# Designing a nanobody against a Bacteroides BACON domain-containing protein

Target sequence: MTVAPSSLNFTSAADNTGKTITATTKESAVSASSTETWCKTSVSGKVVTVKVIENSGASARTATVNISTASEFGSVKVTQEGTTI

Starting nanobody, numbered sequentially along the chain: QVQLVESGGGPVEAGGSLRLSCAASGRIDSRHLMAWFRQAPGKEREFLSVLFWGDGTTSIADSVKGRFTMSRDPAKITVYLQMNGLKPEDTAVYYCAAVRVTGSITRTLKTLFDDWGQGTQVTVSS

Folding the sequences together gives this model.
Amino acid sequence: MTVAPSSLNFTSAADNTGKTITATTKESAVSASSTETWCKTSVSGKVVTVKVIENSGASARTATVNISTASEFGSVKVTQEGTTI
Amino acid sequence: QVQLVESGGGPVEAGGSLRLSCAASGRIDSRHLMAWFRQAPGKEREFLSVLFWGDGTTSIADSVKGRFTMSRDPAKITVYLQMNGLKPEDTAVYYCAAVRVTGSITRTLKTLFDDWGQGTQVTVSS
Repeated sequence: MTVAPSSLNFTSAADNTGKTITATTKESAVSASSTETWCKTSVSGKVVTVKVIENSGASARTATVNISTASEFGSVKVTQEGTTI
Repeated sequence: QVQLVESGGGPVEAGGSLRLSCAASGRIDSRHLMAWFRQAPGKEREFLSVLFWGDGTTSIADSVKGRFTMSRDPAKITVYLQMNGLKPEDTAVYYCAAVRVTGSITRTLKTLFDDWGQGTQVTVSS
């Protein structure tokens, strides 16, 4: 299994439309999870949509989105920028 | 590094149920994955189920879907494998495993895990 893109970058603003990760696998569907409550995932077939809430802090923050099938694993680093003053 | 201790194995009659436990010690955080595997005599180790500690999401292998369920108790830092409708072919040593994932990687589930318990024997009589 491969996942593309291998990383996602967001501005400090909330993104309620989301960005997508596409899994390439022989399986018909994938499962996804996020390591952070501010980084939300939803899955449709092999497409994972990632949405973020606003980062009101000054520092960038990271999450990991984990994607799996019954036998395969991929992870994607998600970075959200902080708010610049 | 995580230390893992399985328990709850033993003899059971066919059609019966068991719940295995795996208590983790050391630090478990949202980037950890925990899994159940089994190894029958003369066979390769088989992946059964994974739990993503970050949000509690689970995935289960097709071979045991509908019979086995993975769950957790976050307060006890413990994962469970509920096994129903047990068959003689479920006889194996059952292992708990853990890994901490950071960054972007791709792997098979069989090769992903770094930390392993000692295993607990499950024996299903006909």

All structures and binding effects described here are computed predictions, not measurements.

## The CDR loops and the target's strands

What does D55P/T106I do to the starting binder? Its Asp55, in CDR2, packs against target Ser33 and hydrogen-bonds to the Ser34 backbone, while Thr106, in CDR3, only grazes the target. Predicted affinity is about unchanged, so the starting design remains the parent, the best design so far. Pro55 loses the hydrogen bond and Ile106 packs against target Val3, changes that may offset each other.

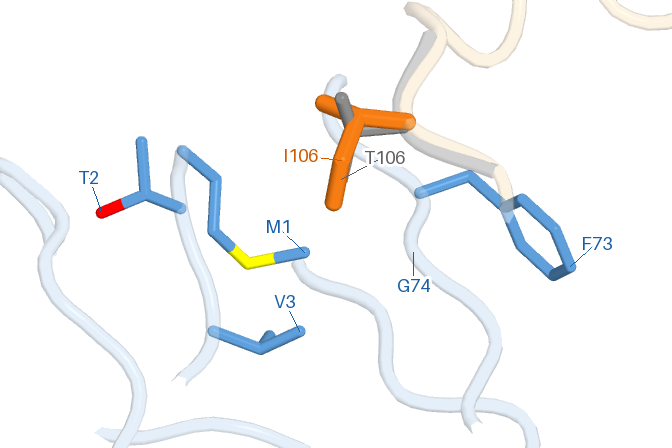
T106I near target Met1, Val3 and Phe73, with the old side chain gray, the new one orange and target residues blue. The close-ups each come from a single predicted structure, whose polar contacts are dashed; only those that persist from model to model count as bonds in the text.

How does R31L fare in CDR1? Arg31 rests on target Thr35 and hydrogen-bonds to Thr62 and Thr64. The variant is far inferior by the score and is dropped. It has no reliable modelled pose, perhaps because leucine is shorter and offers these threonines no polar group.

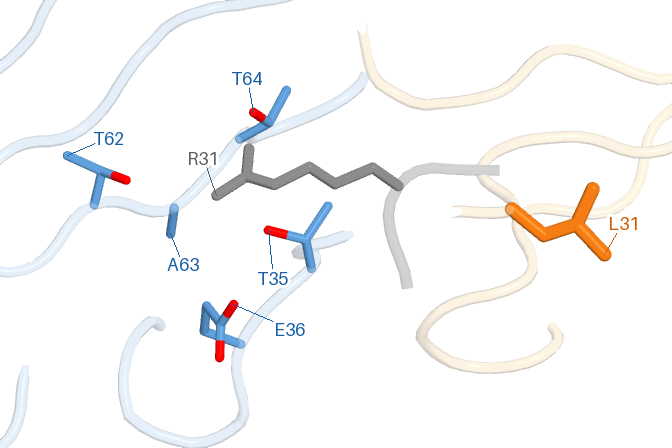
R31L, overlaid on the parent's pose, near target Thr35, Thr62 and Thr64.

What follows from S104F in CDR3? Ser104 hydrogen-bonds to the backbone of target Ser6 and Lys77. The substitution is predicted to stabilize the complex greatly, giving a new parent. Phe104 packs against target Val3 and Ser6, and covering that surface probably outweighs two bonds that water could also supply.

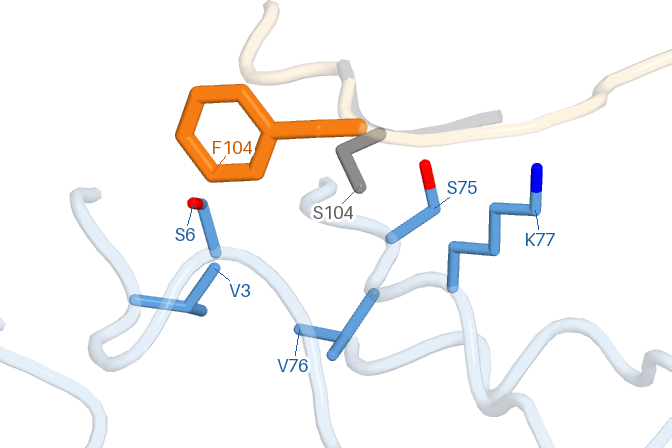
S104F beside target Val3, Ser6 and Lys77.

And I105L/T106Q, just along the loop? Ile105 packs on target Phe73 and bonds through its backbone to Ser75, while Thr106 makes only glancing contact. Predicted affinity is higher, and both substitutions are carried forward. Leu105 keeps the same contacts, and Gln106 reaches target Thr2 and hydrogen-bonds to the Val3 backbone. That reach may explain the gain, though neither change is tested alone.

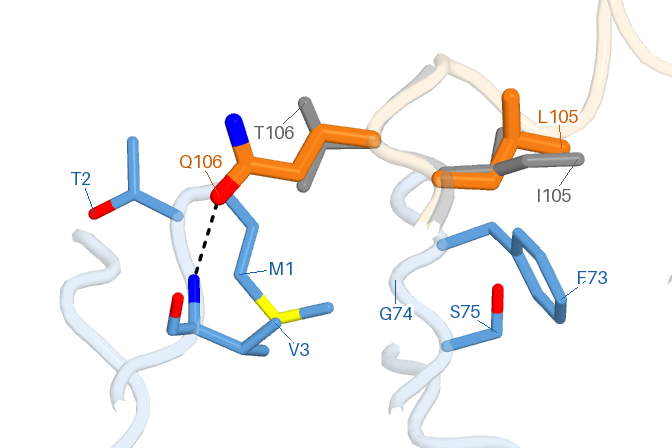
I105L/T106Q among target Thr2, Val3, Phe73 and Ser75.

What does the reversion F104S do in this parent? Phe104 covers target Val3 and Ser6. Predicted affinity is much lower, so phenylalanine stays. Serine regains a bond to the target's Ser6 backbone, which apparently cannot replace the ring's packing.

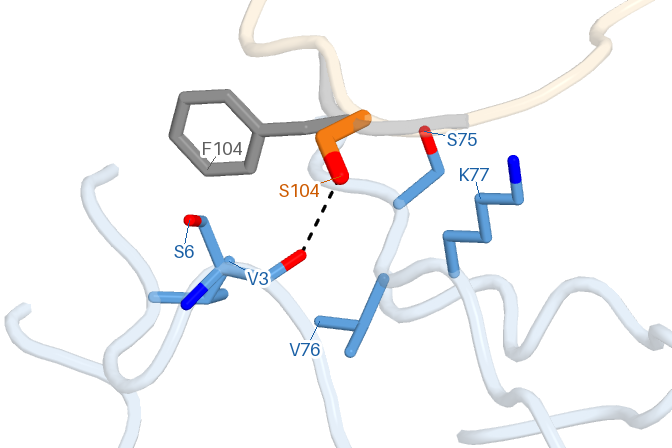
F104S beside target Val3 and Ser6.

How does D55T/T102I compare? Asp55 engages target Ser33 and Ser34, and CDR3's Thr102 brushes Thr64. The pair is inferior by the score and is set aside. Both new side chains make little contact, and binder Phe52 loses its packing on target Ser33 and Phe73. That indirect loss may matter, since Pro55 also gave up the Ser34 bond without a net cost.

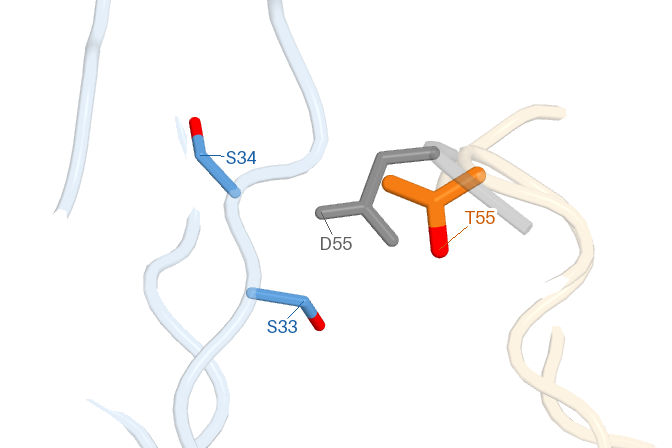
D55T beside target Ser33 and Ser34.

## Around target Phe73 and Thr35

What comes of F52E/T108Y? Phe52, in CDR2, lies against target Ser33, Asn66 and Phe73, while CDR3's Thr108 skims Ser71 and Glu72. The pair is predicted to destabilize the complex severely and is discarded. No dependable pose emerges. Putting a charge where a ring packed is a plausible cause, but Tyr108 may contribute.

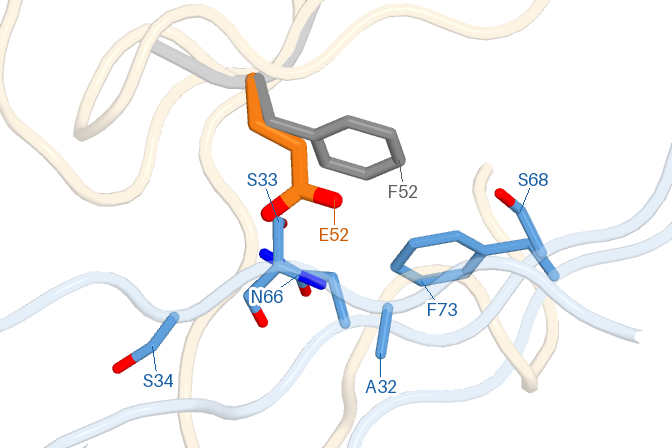
F52E, overlaid on the parent's pose, near target Ser33, Asn66 and Phe73.

What is the effect of L105F? Leu105 packs against target Phe73, with its backbone bonded to Ser75. Predicted affinity is lower, and leucine is retained. Phe105 makes the same contacts, so they do not explain the drop; the rigid ring may simply fit less well.

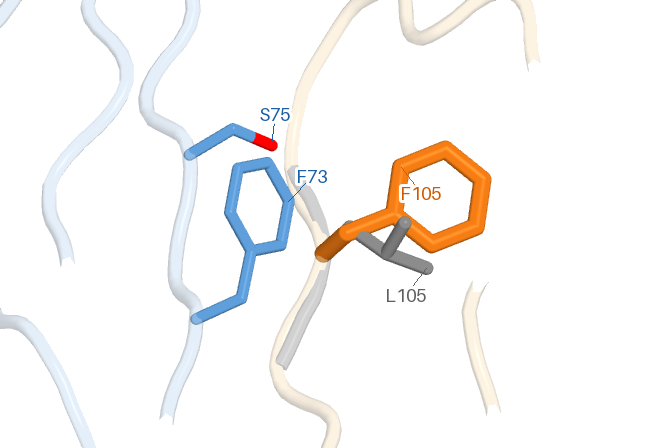
L105F beside target Phe73 and Ser75.

How does CDR1 respond to S30N/R31K? Ser30 packs on target Thr35 and bonds to its backbone, while Arg31 contacts Thr35, Thr62 and Thr64. The score is about level, and the parent stands. Asn30 preserves serine's contacts, and Lys31 keeps the Thr35 packing and a bond to Thr62. A long side chain with a polar tip seems sufficient at 31.

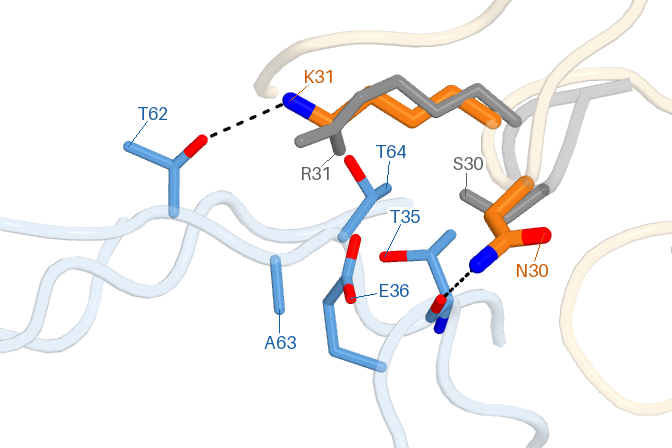
S30N/R31K near target Thr35, Thr62 and Thr64.

What about D55E/T108R? Asp55 meets target Ser33 and Ser34, and Thr108 lies loosely by Ser71 and Glu72. Predicted affinity hardly moves, so neither is adopted. Glu55 bonds to target Ser33 instead of the Ser34 backbone, probably an even trade. Arg108 forms no salt bridge with target Glu72.

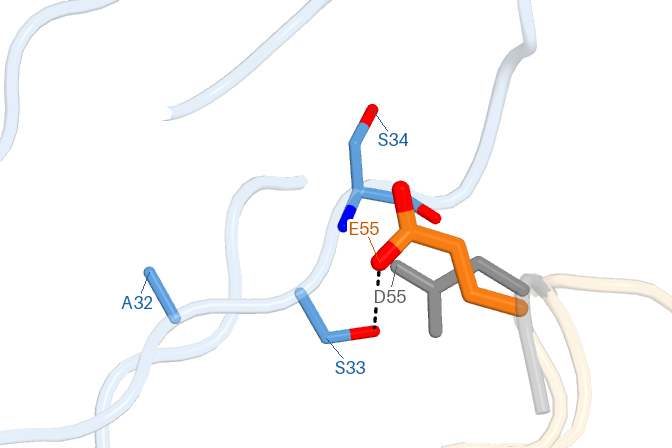
D55E beside target Ser33 and Ser34.

## The target's 69–71 loop and flanking strands

What happens with F104S/L109F? Phe104 covers target Val3 and Ser6, while CDR3's Leu109 packs along Ser71, Glu72 and Phe73 and pairs its backbone with Ser71. The combination is predicted to destabilize the complex and is not kept. Ser104 loses the Val3 contact, whereas Phe109 extends to target Ser68 and Ala70. The drop is smaller than for F104S alone, suggesting that Phe109 partly compensates.

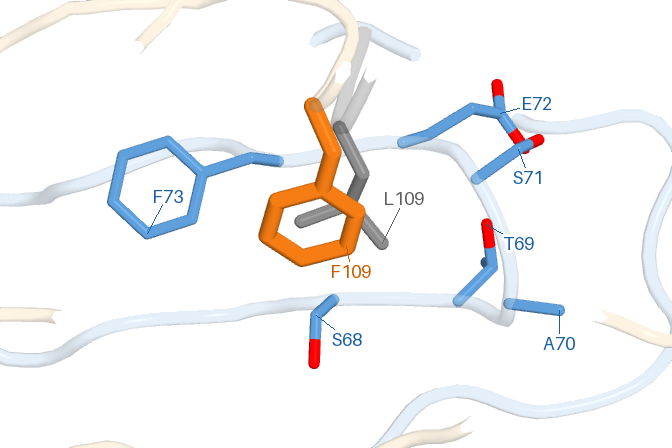
L109F along target Ser68 to Phe73.

Where does Q106Y/L109N lead? Gln106 engages target Thr2 and Val3, and Leu109 rests on Ser71 through Phe73. By the score the variant is far inferior, leaving the parent in place. Its pose is too uncertain to read contacts from. Polar asparagine may be a poor substitute for leucine's packing, but the two substitutions cannot be separated.

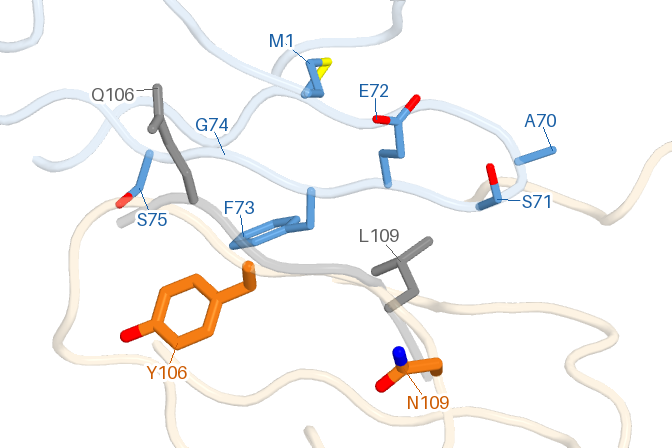
Q106Y/L109N, overlaid on the parent's pose, near target Met1, Ser71 and Phe73.

How does R31Y/L109F turn out? Arg31 touches target Thr35 and bonds to Thr62 and Thr64, while Leu109 lies along Ser71 through Phe73. The pair is superior by the score and becomes the parent. Tyr31 packs on target Thr35, Ala63 and Thr64 and hydrogen-bonds to Glu36 and the Thr62 backbone. Phe109 again adds Ser68 and Ala70. Broader coverage by the rings is a likely reason, though each one's share is unknown.

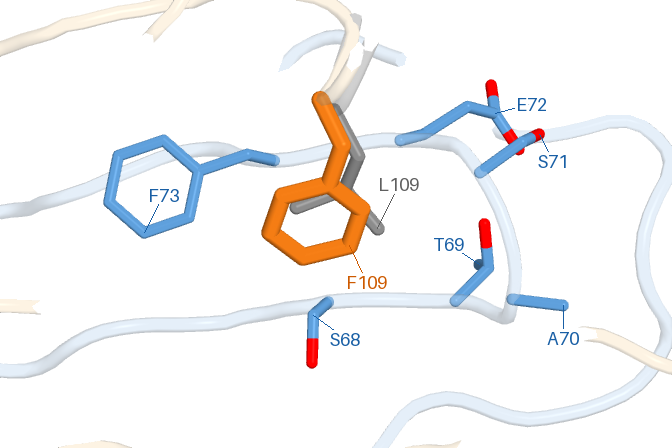
L109F against target Ser68, Ala70, Ser71 and Phe73.

What does G103Q/F109M change? Gly103 bonds through its backbone to target Ser75, and Phe109 covers Ser68 and Ala70 through Phe73. Predicted affinity is similar, and the parent is unchanged. Gln103 keeps the backbone bond, while Met109 gives up Ser68 and Ala70. Those extra contacts may be dispensable, unless Gln103 masks their loss.

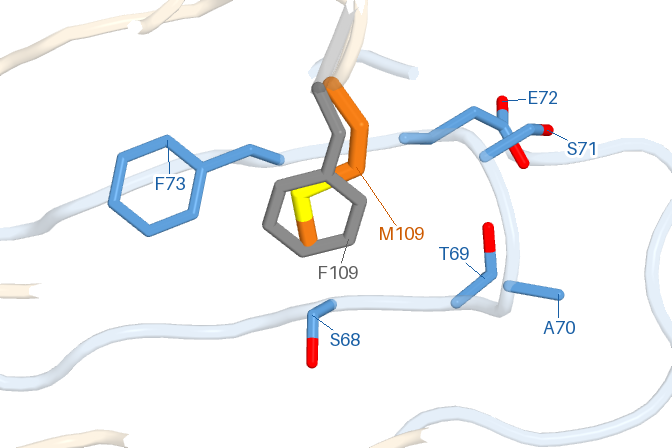
F109M along target Ser68 to Phe73.

Does T108N make a difference? Thr108 only grazes target Ser71, Glu72 and Phe73. The variant roughly ties by the score and is not adopted. Asn108 merely brushes Ser71, suggesting that this side chain contributes little.

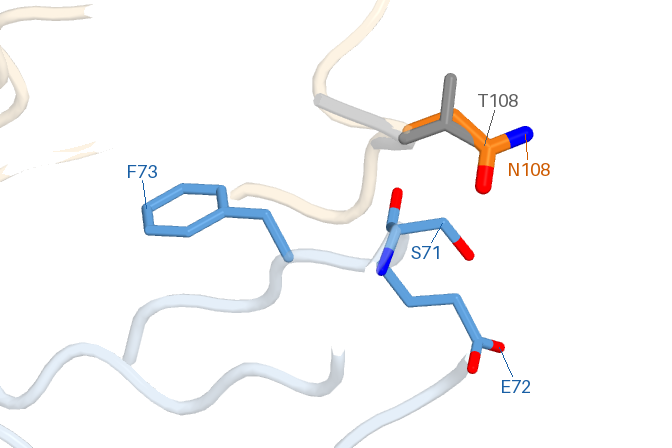
T108N near target Ser71, Glu72 and Phe73.

## CDR1 and the CDR3 backbone

How does S30G/R107K perform? Ser30 packs on and bonds to target Thr35, while Arg107 pairs its backbone with that of Phe73. Predicted affinity is far lower, and the pair is rejected. No trustworthy pose is found. Glycine may remove the Thr35 contact or loosen CDR1. Lysine could keep a backbone bond in principle, but its part is unresolved.

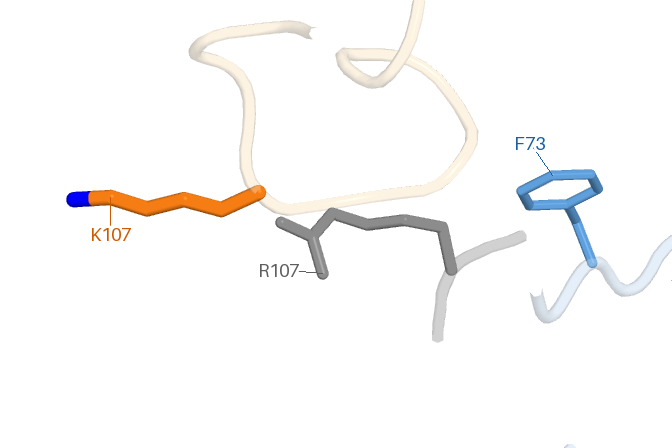
R107K, overlaid on the parent's pose, beside target Phe73.

What results from L33M/T108L? Leu33, in CDR1, packs on target Phe73, and Thr108 sits lightly alongside Ser71 through Phe73. The pair is predicted to leave the complex about as stable, so the parent remains. Met33 supplies similar nonpolar contact with Phe73. Leu108 now packs on target Glu72, with no evident net benefit.

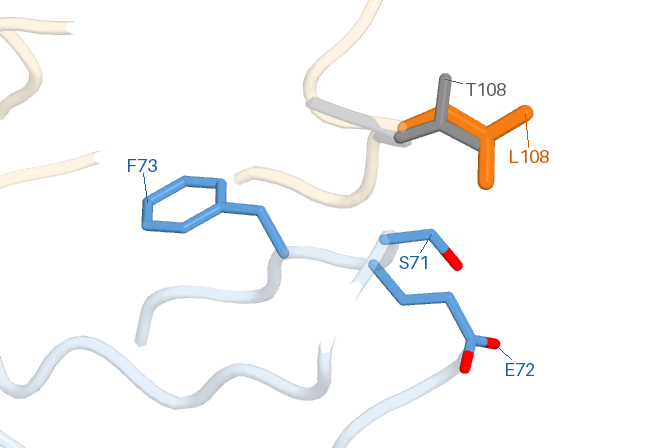
T108L near target Ser71, Glu72 and Phe73.

What is the outcome of Y31N/F104S? Tyr31 engages target Thr35, Glu36 and Thr62 through Thr64, and Phe104 covers Val3 and Ser6. The pair is predicted to destabilize the complex greatly and is abandoned. Asn31 scarcely reaches the target, and Ser104 keeps only a bond to the Ser6 backbone. F104S alone was already very costly, so the effect of Asn31 is uncertain.

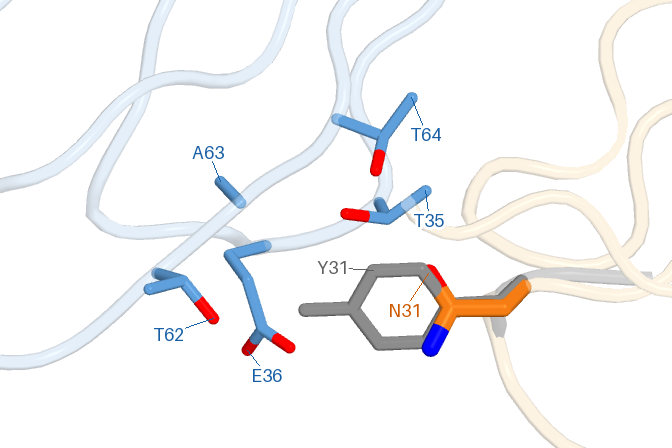
Y31N near target Thr35, Glu36 and Thr64.

What does L105N/Q106Y do? Leu105 packs on target Phe73 and bonds to Ser75, while Gln106 contacts Thr2 and the Val3 backbone. The variant is inferior by the score and is not carried forward. Asn105 keeps the backbone bonds but loses Phe73, and Tyr106 keeps Thr2 but loses the Val3 bond. Either loss could be responsible. A pose survives with Tyr106 here, hinting that Asn109 was the larger problem in Q106Y/L109N.

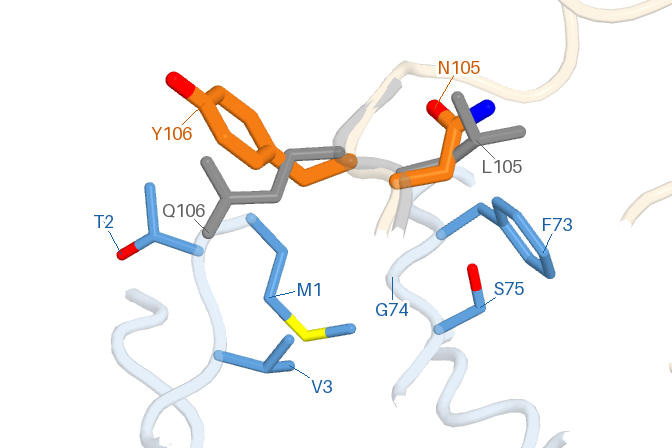
L105N/Q106Y among target Thr2, Val3, Phe73 and Ser75.

## What the target wants from a binder

The best design overall carries R31Y/S104F/I105L/T106Q/L109F. Its predicted affinity is much higher than the starting nanobody's, and its interface is modelled with confidence.

Final sequence: QVQLVESGGGPVEAGGSLRLSCAASGRIDSYHLMAWFRQAPGKEREFLSVLFWGDGTTSIADSVKGRFTMSRDPAKITVYLQMNGLKPEDTAVYYCAAVRVTGFLQRTFKTLFDDWGQGTQVTVSS

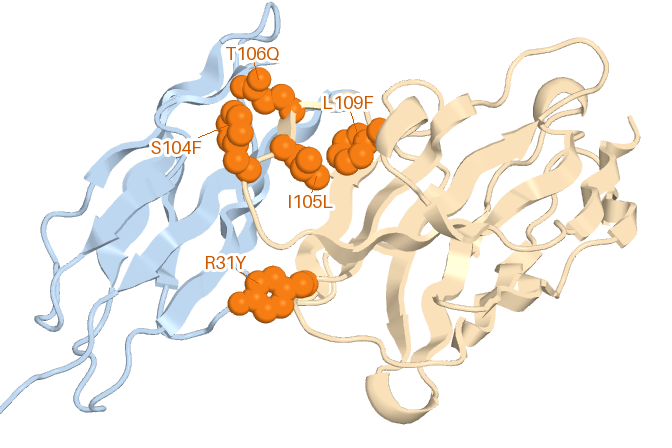
The whole final complex, with the target pale blue, the binder pale orange and side chains that differ from the start as orange spheres.

The predictions favor a CDR3 whose backbone bonds to target Ser71, Phe73 and Ser75, with nonpolar side chains surrounding Phe73 from binder positions 33, 52, 101, 105, 109 and 112. The clearest preference is for phenylalanine at 104, over target Val3 and Ser6. Leucine suits 105, glutamine at 106 reaches the target's Val3 backbone, and 109 takes a large hydrophobic residue such as phenylalanine or methionine.

In CDR1, they favor a small polar residue at 30 and a long, polar-tipped one at 31, such as tyrosine, against target Thr35 and Thr62. Position 108 appears permissive, and 55 accepts aspartate or glutamate.

Substitutions tested alone argue against leucine at 31, serine at 104 and phenylalanine at 105. With less certainty, because they come in pairs, the predictions also disfavor glutamate at 52, asparagine at 105 or 109, and the combination S30G/R107K.